The target is the Hpt domain-containing protein from Arthrobacter agilis.

Target sequence: MTRPEHGTRQPTLVDLGVLETLESHLDDARAAHAFVLDYIEGFAERFLRLNVALGDRDLPAAHDAALSLRSSSSMAGAPRLAAHAARLEDAITHGDLQASRQALALIGPCGLETVSELRSLYLNRVLQGSV

Starting binder sequence: SVLEEALSQFRIAYDFVIRADPEAREELEELRSEFREIVAEARPAEPGGDPGATRDAIRRLIDLVEKMADLAESESYRKFVRFALSRIEALADA

The predicted pose of the binder on its target:
């Protein structure tokens, strides 16, 4: 019987295949580019929202913020950050504040790395590839 | 839950468009107000909730996303909003 491990087959930080699929689905690479730029620029605010909600013990707000981060990260091709957000979401649902703090501690560094890699590998590559 | 996923799809689209299209900001803020009403009226106090209330909330959410698509000035933003709409419609069929 296989059971999930913590960080099970740690997802990749950035999955450009997800973004290629998004571009095909939208039939518009510019729309996908604009979404990723907005995701990158909005991460600090999403992360702040998580920290404030958990610090205030406002679990409904924290759950909403974690779900939002998971959903947007999945769509932006950030499966590792999405996995951390999913763990936080689950910990909040179970009222497990220690697990919540542990997941939150991973989200910050992972998010900064994710933003940097999306900018470098996707946004810069798309612009440079057009020239 | 299905409702929570649909609300998240709306929030992703809204946050994207309001940053990208400042000229529509006033009209978009009215949509946020209506969104908050949908959330407040559909929020179940108990696990499971009322399936009819959930379906009604998702229908109202679809109407809001259609209004958002009408407000988007650029074709890129409109296509993104329509993608969010299709995801919410798929959730409504589940």
């Amino acid at each position: 019987m296989t059971r999930p491990e913590h960080g099970t087959r740690q997802p990749t930080l950035v999955d450009l295949g997800v973004l290629e699929t998004l571009e095909s689905h939208l039939d518009d690479a510019r729309a996908a580019h604009a979404f990723v730029l907005d995701y990158i620029e909005g991460f600090a605010e999403r992360f702040l929202r998580l920290n404030v909600a958990l610090g205030d013990r406002d679990l409904p707000a924290a759950h909403d913020a974690a779900l939002s981060l998971r959903s947007s990260s999945s769509m932006a091709g950030a499966p590792r950050l999405a996995a951390h957000a999913a763990r936080l979401e689950d910990a909040i649902t179970h009222g497990d504040l220690q697990a919540s703090r542990q997941a939150l501690a991973l989200i910050g560094p992972c998010g900064l790395e994710t933003v940097s890699e999306l900018r470098s590998l996707y946004l810069n590559r798309v612009l440079q590839g057009s020239v | 839950s299905v409702l929570e996923e649909a609300l998240s799809q709306f929030r992703i689209a809204y946050d994207f468009v309001i940053r990208a299209d400042p000229e529509a900001r006033e009209e978009l803020e009215e949509l946020r107000s209506e969104f908050r009403e949908i959330v407040a009226e559909a929020r179940p106090a108990e696990p499971g909730g009322d399936p009819g209330a959930t379906r009604d909330a998702i229908r109202r959410l679809i109407d809001l996303v259609e209004k958002m698509a009408d407000l988007a000035e650029s074709e890129s933003y409109r296509k993104f909003v329509r993608f969010a709409l299709s995801r919410i419609e798929a959730l409504a069929d589940a």

All structures and binding effects here are model predictions, and experiments might show something different.

We begin with K79A, and the predicted effect is strongly negative. In the starting design, our first parent, K79 on binder helix 4 only grazes the target's L26, D27 and D28, yet with alanine there the binder cannot be placed reliably. So light a contact hardly explains this, though the lysine's positive charge may matter beside the two aspartates.

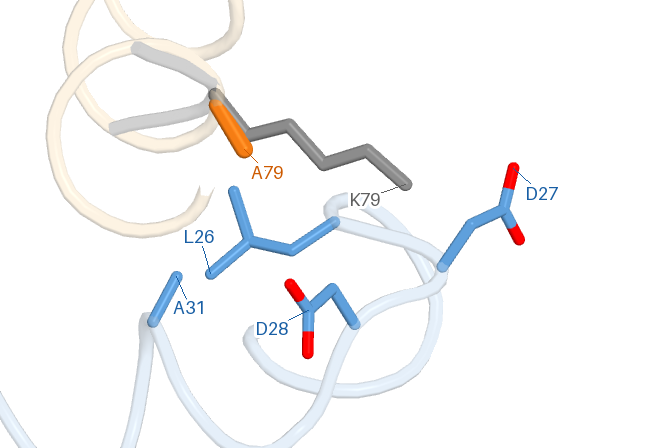
K79A near the target's L26, D27, D28 and A31, with the old side chain gray, the new one orange and target residues blue. Throughout, dashed lines are the polar contacts of just the one model drawn; the text counts only contacts that most of the models share.

F16Q+F80S+R87Q also has a large negative predicted effect. In the parent, F16 on helix 1 rests against the target's A34, F35 and D38, while on helix 4, F80 meets target F35 and M75, and R87 also reaches M75. The mutant has no dependable pose. Replacing two aromatic rings with polar groups probably strips cover from a greasy surface, but we cannot apportion the loss among the swaps.

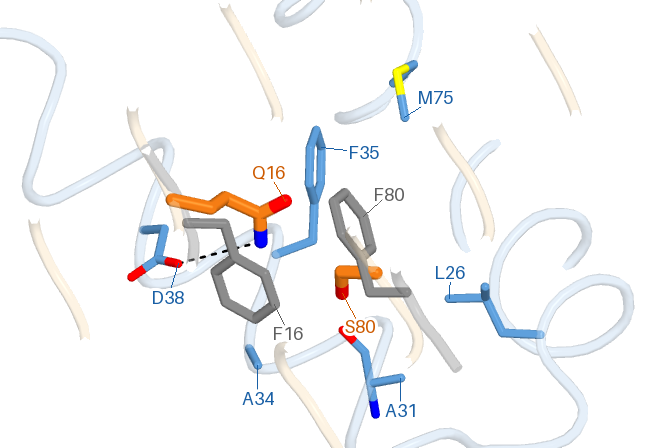
F16Q and F80S, with the target's L26, A31, A34, F35, D38 and M75.

For E75N+F83A, the predicted effect is negative. The binder's E75 has no lasting contact, whereas its F83 nestles among the target's L22, H25, L26 and M75. The mutant's placement is uncertain. Alanine cannot fill the space of a phenyl ring, which makes F83A the likelier cause.

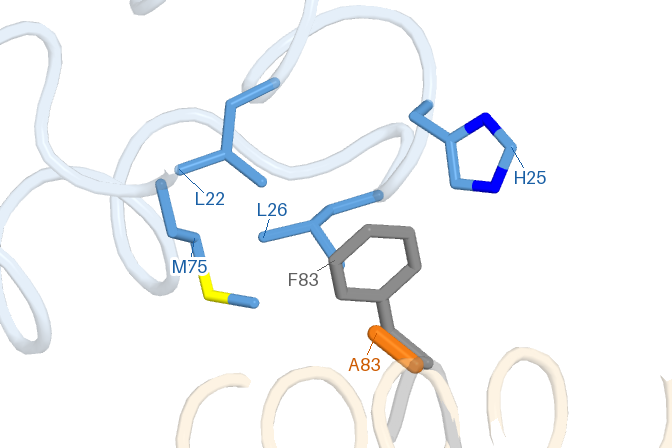
F83A laid onto the parent's pose, beside the target's L22, H25, L26 and M75.

Next is I12L+K79Y+F83Q, predicted to have a strongly negative effect. The parent's I12 lies against the target's F35, S71 and S72. Leucine changes its branching, tyrosine removes the charge at binder position 79, and glutamine brings a polar group to the patch F83 covered. With no trustworthy pose, any of them could be responsible.

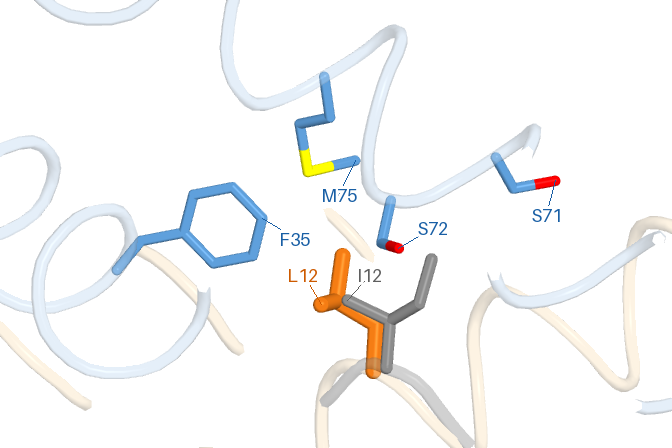
I12L laid onto the parent's pose, with the target's F35, S71, S72 and M75.

E4D+F16Y+R19K gives a negative predicted effect, and no clear binding arrangement emerges. In the parent, E4 just brushes the target's H63 and L67, F16 sits by target F35, and R19 forms salt bridges with target D38 and E45. These swaps are conservative, but tyrosine adds a hydroxyl that needs accommodating, and lysine lacks the broad guanidinium group that helps arginine span two acids.

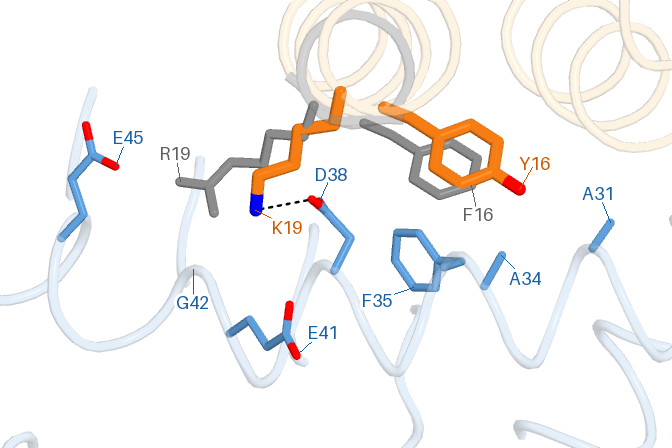
F16Y and R19K near the target's A34, F35, D38, E41 and E45.

With E4A alone, the predicted effect is neutral. The glutamate skims the target's H63 and L67, the alanine still skims L67, and the binder's S8 now settles against L67 too. The glutamate seems to contribute little in this parent, which we keep.

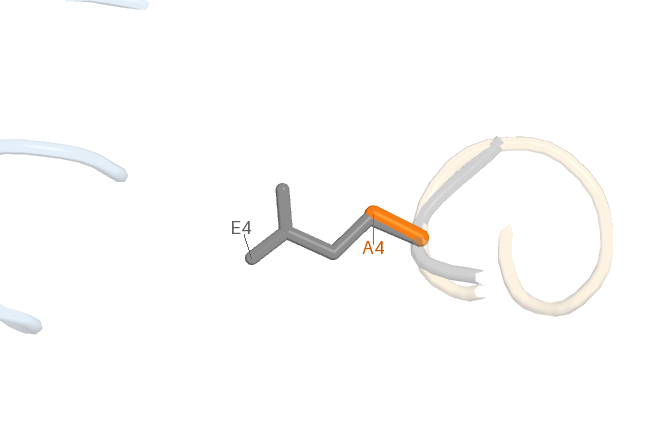
E4A, with the old binder laid onto the new pose and no target residue near enough to draw.

The predicted effect of E5M+F80L is negative. Methionine cannot reproduce the salt bridge from the binder's E5 to the target's R70, and leucine changes the shape presented to target F35 and M75. The mutant's pose is unresolved, so we cannot say which matters more.

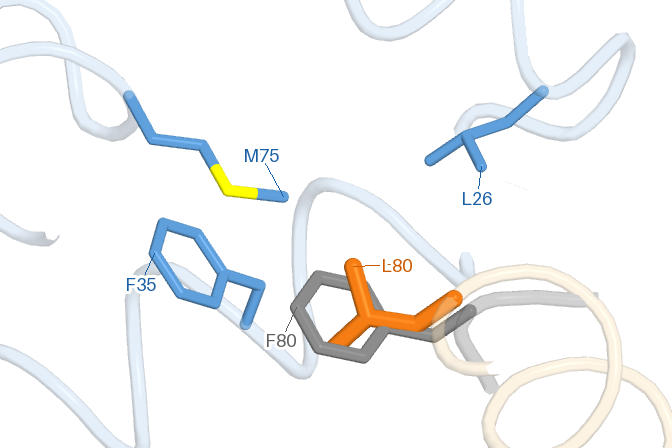
F80L beside the target's L26, F35 and M75.

Q9L+R19M has a predicted effect that is large and negative, again without a reliable pose. The parent's Q9 makes only glancing contact with the target's M75. At binder position 19, methionine keeps a long side chain but loses the charge that pairs with target D38 and E45. That is a plausible cost, although Q9L may carry its own.

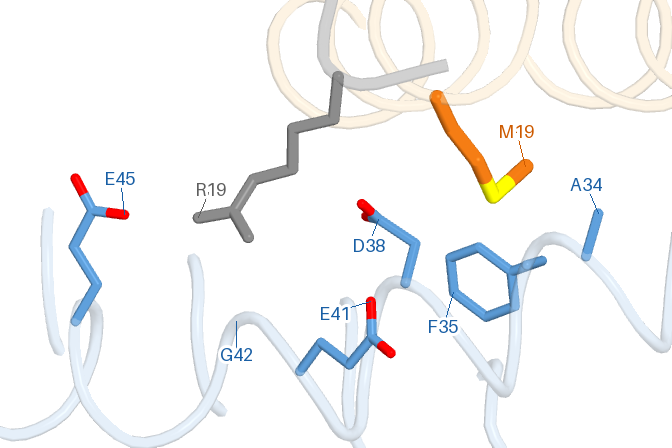
R19M laid onto the parent's pose, with the target's F35, D38, E41 and E45.

Combining R19K+K79Y, we get a strongly negative predicted effect. The binder's position relative to the target becomes uncertain. Both swaps alter basic residues facing target acids, D38 and E45 for R19, and D27 and D28 for K79. Each has appeared in an earlier unfavorable mutant, but neither has been tested alone.

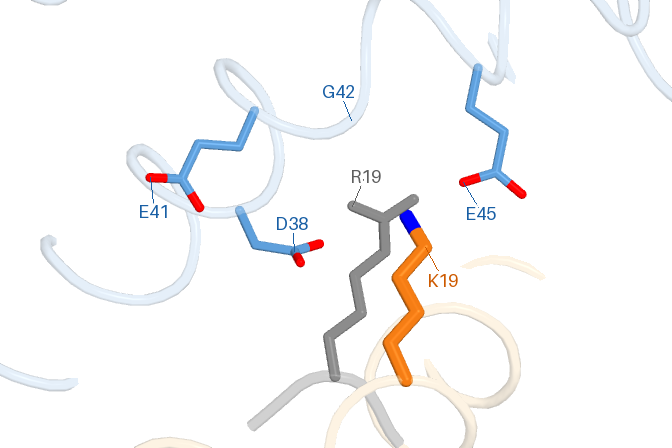
R19K facing the target's D38, E41, G42 and E45.

For E5D+S76I, the predicted effect is positive. The shorter D5 loses the salt bridge to the target's R70. On helix 4, I76 gives up serine's hydrogen bond to target D28 but stays against target A31, a good match for a nonpolar side chain. The binder's K79 now forms a salt bridge with D28, despite also coming near the target's positively charged R30. That new pairing may outweigh the lost bonds, though neither swap can take the credit alone. This mutant becomes the parent.

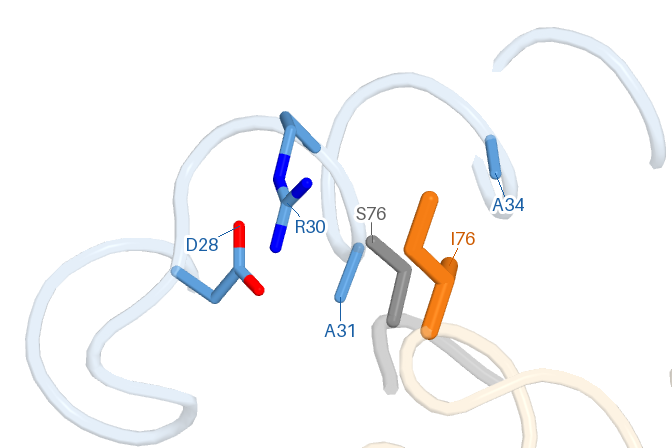
S76I among the target's D28, R30, A31 and A34.

On this background, Q9D+I76E+F83L has a strongly negative predicted effect and yields no convincing pose. Aspartate adds charge where Q9 grazed the target's M75. Glutamate replaces a nonpolar contact with target A31 and could repel the nearby D28. Leucine, meanwhile, offers less surface than F83 to the target's L22, H25, L26 and M75.

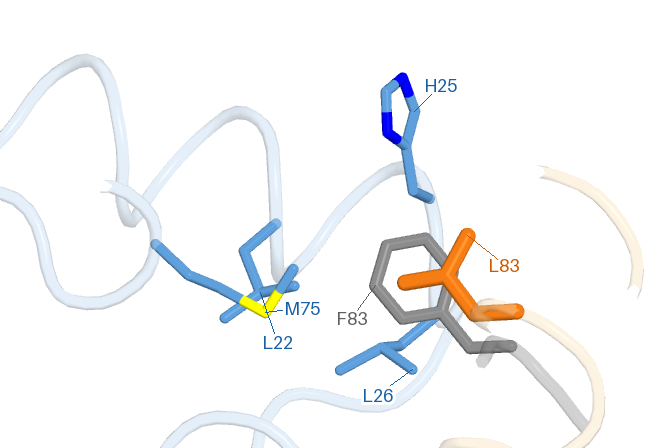
F83L with the target's L22, H25, L26 and M75.

S8T+K79D is predicted to have a large negative effect. The parent's S8 hydrogen bonds to the target's S71, and threonine adds a methyl group there. K79D reverses the charge facing target D28, turning an attraction into a likely repulsion. The mutant cannot be positioned with confidence, but the result fits the earlier cost of losing this lysine.

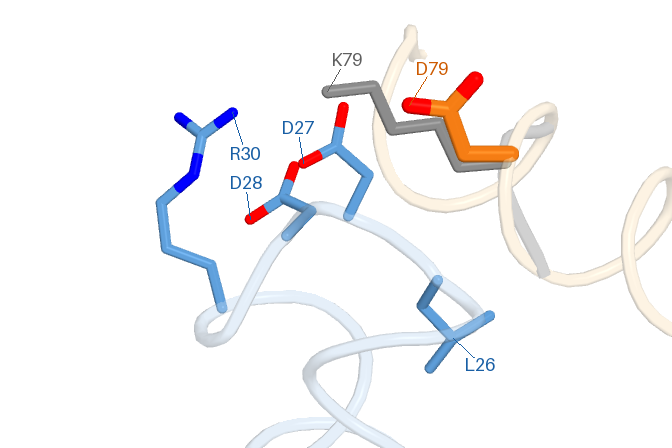
K79D laid onto the parent's pose, near the target's L26, D27, D28 and R30.

Now take S8G, whose predicted effect is positive. The hydrogen bond to the target's S71 disappears, and glycine makes only faint contact with target L67 and S71. Elsewhere, the binder's D5 gains a salt bridge with target R70, and R43 on binder helix 2 reaches target H63. Removing the side chain may let helix 1 sit more comfortably, which could be worth more than one hydrogen bond. We carry G8 forward in the new parent.

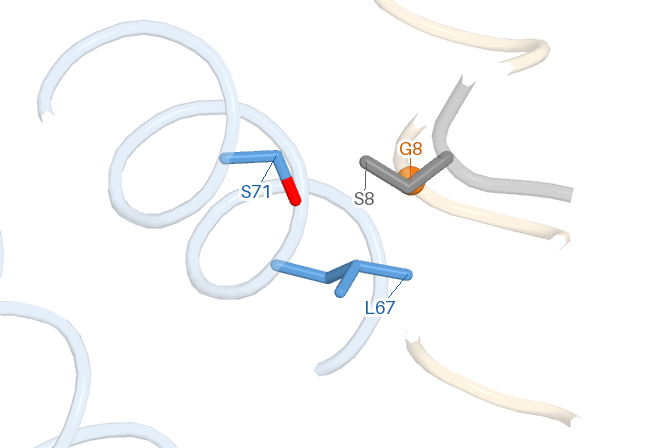
S8G opposite the target's L67 and S71.

With G8D+F80K, the predicted effect is strongly negative, and no pose is well supported. Aspartate puts bulk and charge back beside the target's L67 and S71. Lysine brings another charge to the spot where F80 touches target L26, F35 and M75. Burying charges against such nonpolar residues is generally costly.

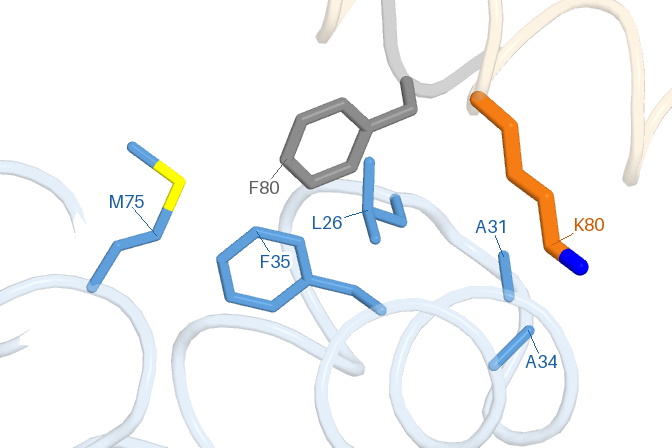
F80K amid the target's L26, A31, A34, F35 and M75.

L7I+R11F+F80P produces a large positive predicted effect. I7 makes firm contact with the target's L67, which L7 only brushed. R11 began the series paired with target D64, but in this parent it lies near the like-charged target R49. F11 removes that likely repulsion and spreads over target D64, L67 and S68. P80 keeps the contact with target F35 and trades L26 and M75 for A31.

Around them, the binder's E4 gains contact with L67 and its K79 with A31, while its R43 leaves H63 and its I76 leaves A31. Better coverage of L67 is a reasonable explanation, but no swap is isolated, and proline, which often disturbs helices, may be helping or merely tolerated. All three pass into the new parent.

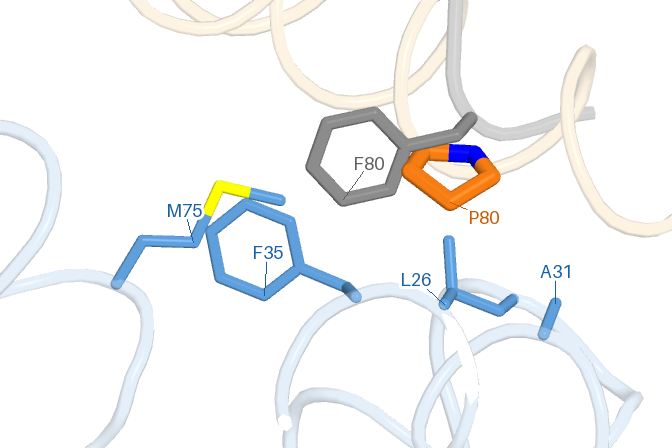
F80P with the target's L26, A31, F35 and M75.

The predicted effect of E4V+Q9M is strongly negative. V4 keeps the contact with the target's L67 and removes a negative charge near target E89, while M9 grazes target S71 just as Q9 does. The binder's R43 does lose a salt bridge it makes with target D64 in the parent, but the contacts at the swapped positions do not explain the drop.

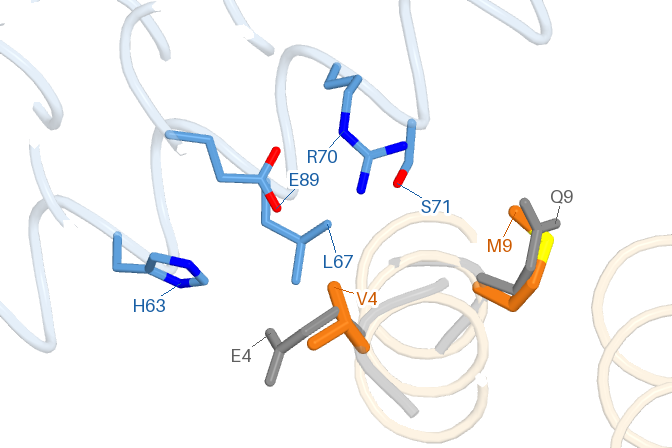
E4V and Q9M, with the target's H63, L67, R70, S71 and E89.

For E4L+A90E, we see a negative predicted effect. L4 leans on the target's H63 instead of L67, and binder position 90 has no consistent contact before or after. The loss could come from uncovering part of L67, or from the added charge on helix 4.

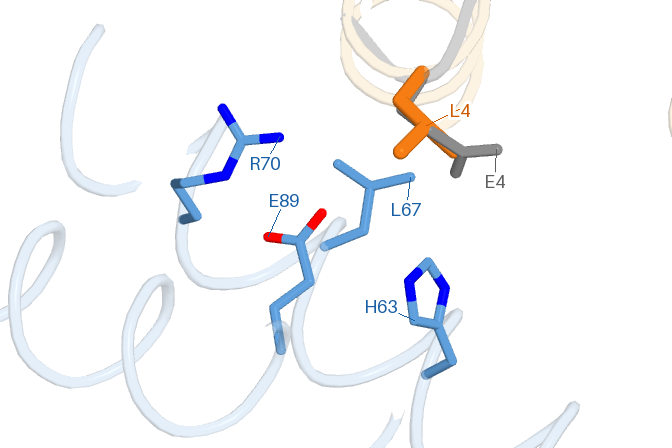
E4L near the target's H63, L67, R70 and E89.

Q9L by itself has a strongly negative predicted effect. Glutamine's light touch on the target's S71 is lost, and the binder's R19 ends up near the like-charged target R46. These changes seem small for such a penalty, so glutamine may help set the binder's shape or orientation. This swap could also account for much of the loss in Q9L+R19M.

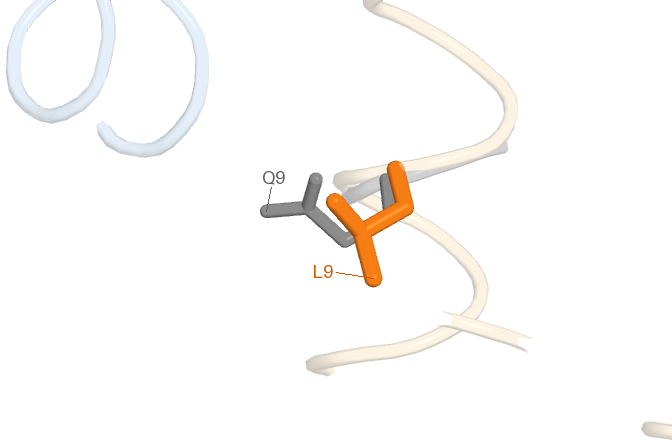
Q9L, with no target residue close enough to be drawn.

E4L+Q9L+A20R gives a large negative predicted effect. L4 stays against the target's L67, and L9 skims target S71. Where A20 had no regular contact, R20 forms a salt bridge with target D38, but the binder's R19 no longer lies snugly against that aspartate. The arginines may compete, and Q9L is already costly alone. The parent stays.

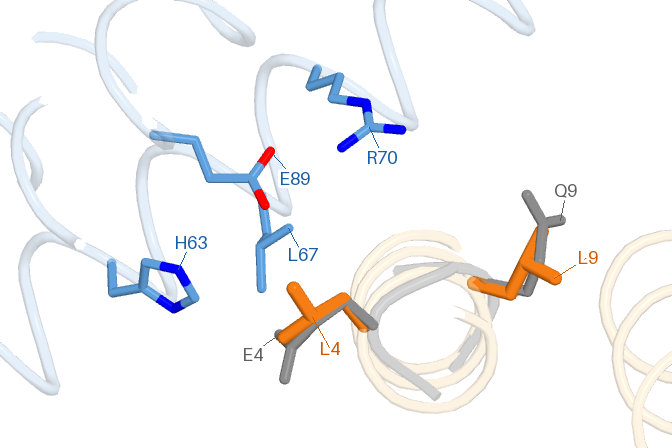
E4L and Q9L, with the target's H63, L67, R70 and E89.

The best design overall carries E5D+L7I+S8G+R11F+S76I+F80P. Its predicted binding is much better than that of the starting design, and its interface is modelled with confidence.

Final binder sequence: SVLEDAIGQFFIAYDFVIRADPEAREELEELRSEFREIVAEARPAEPGGDPGATRDAIRRLIDLVEKMADLAESEIYRKPVRFALSRIEALADA

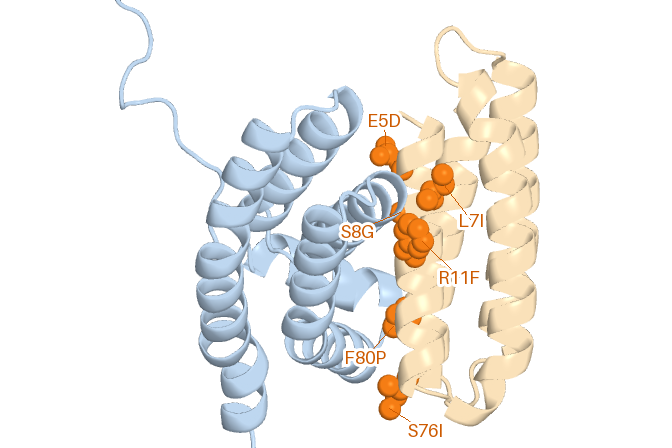
The final complex, with the target pale blue, the binder pale orange and side chains that differ from the start as orange spheres.

So what does this target want? The predictions favor nonpolar side chains from binder helices 1 and 4. I7 and F11 cover the target's L67, I12 and F16 meet its F35, and F83 fills the patch formed by its L22, H25, L26 and M75. Isoleucine at binder position 76 now lies against target R30, and the compact P80 fits against target A31 and F35. Most of these preferences rest on combined swaps.

Around that core, the predictions favor complementary charges. The binder's K79 pairs with target D28, its R19 with D38 and E45, its D5 with R70, its D15 with R46, and its R43 with D64. Single swaps give the clearest guidance: lysine at 79, glycine at 8 and glutamine at 9, even though the last two hardly touch the target.

The predictions argue against replacing F16, R19 or F83, even conservatively, and against putting charge at binder positions 8, 76 or 80, although those swaps were only seen in combination. Nonpolar side chains at position 4 bring no predicted gain, and every mutant that replaces Q9 or K79 has a large negative predicted effect.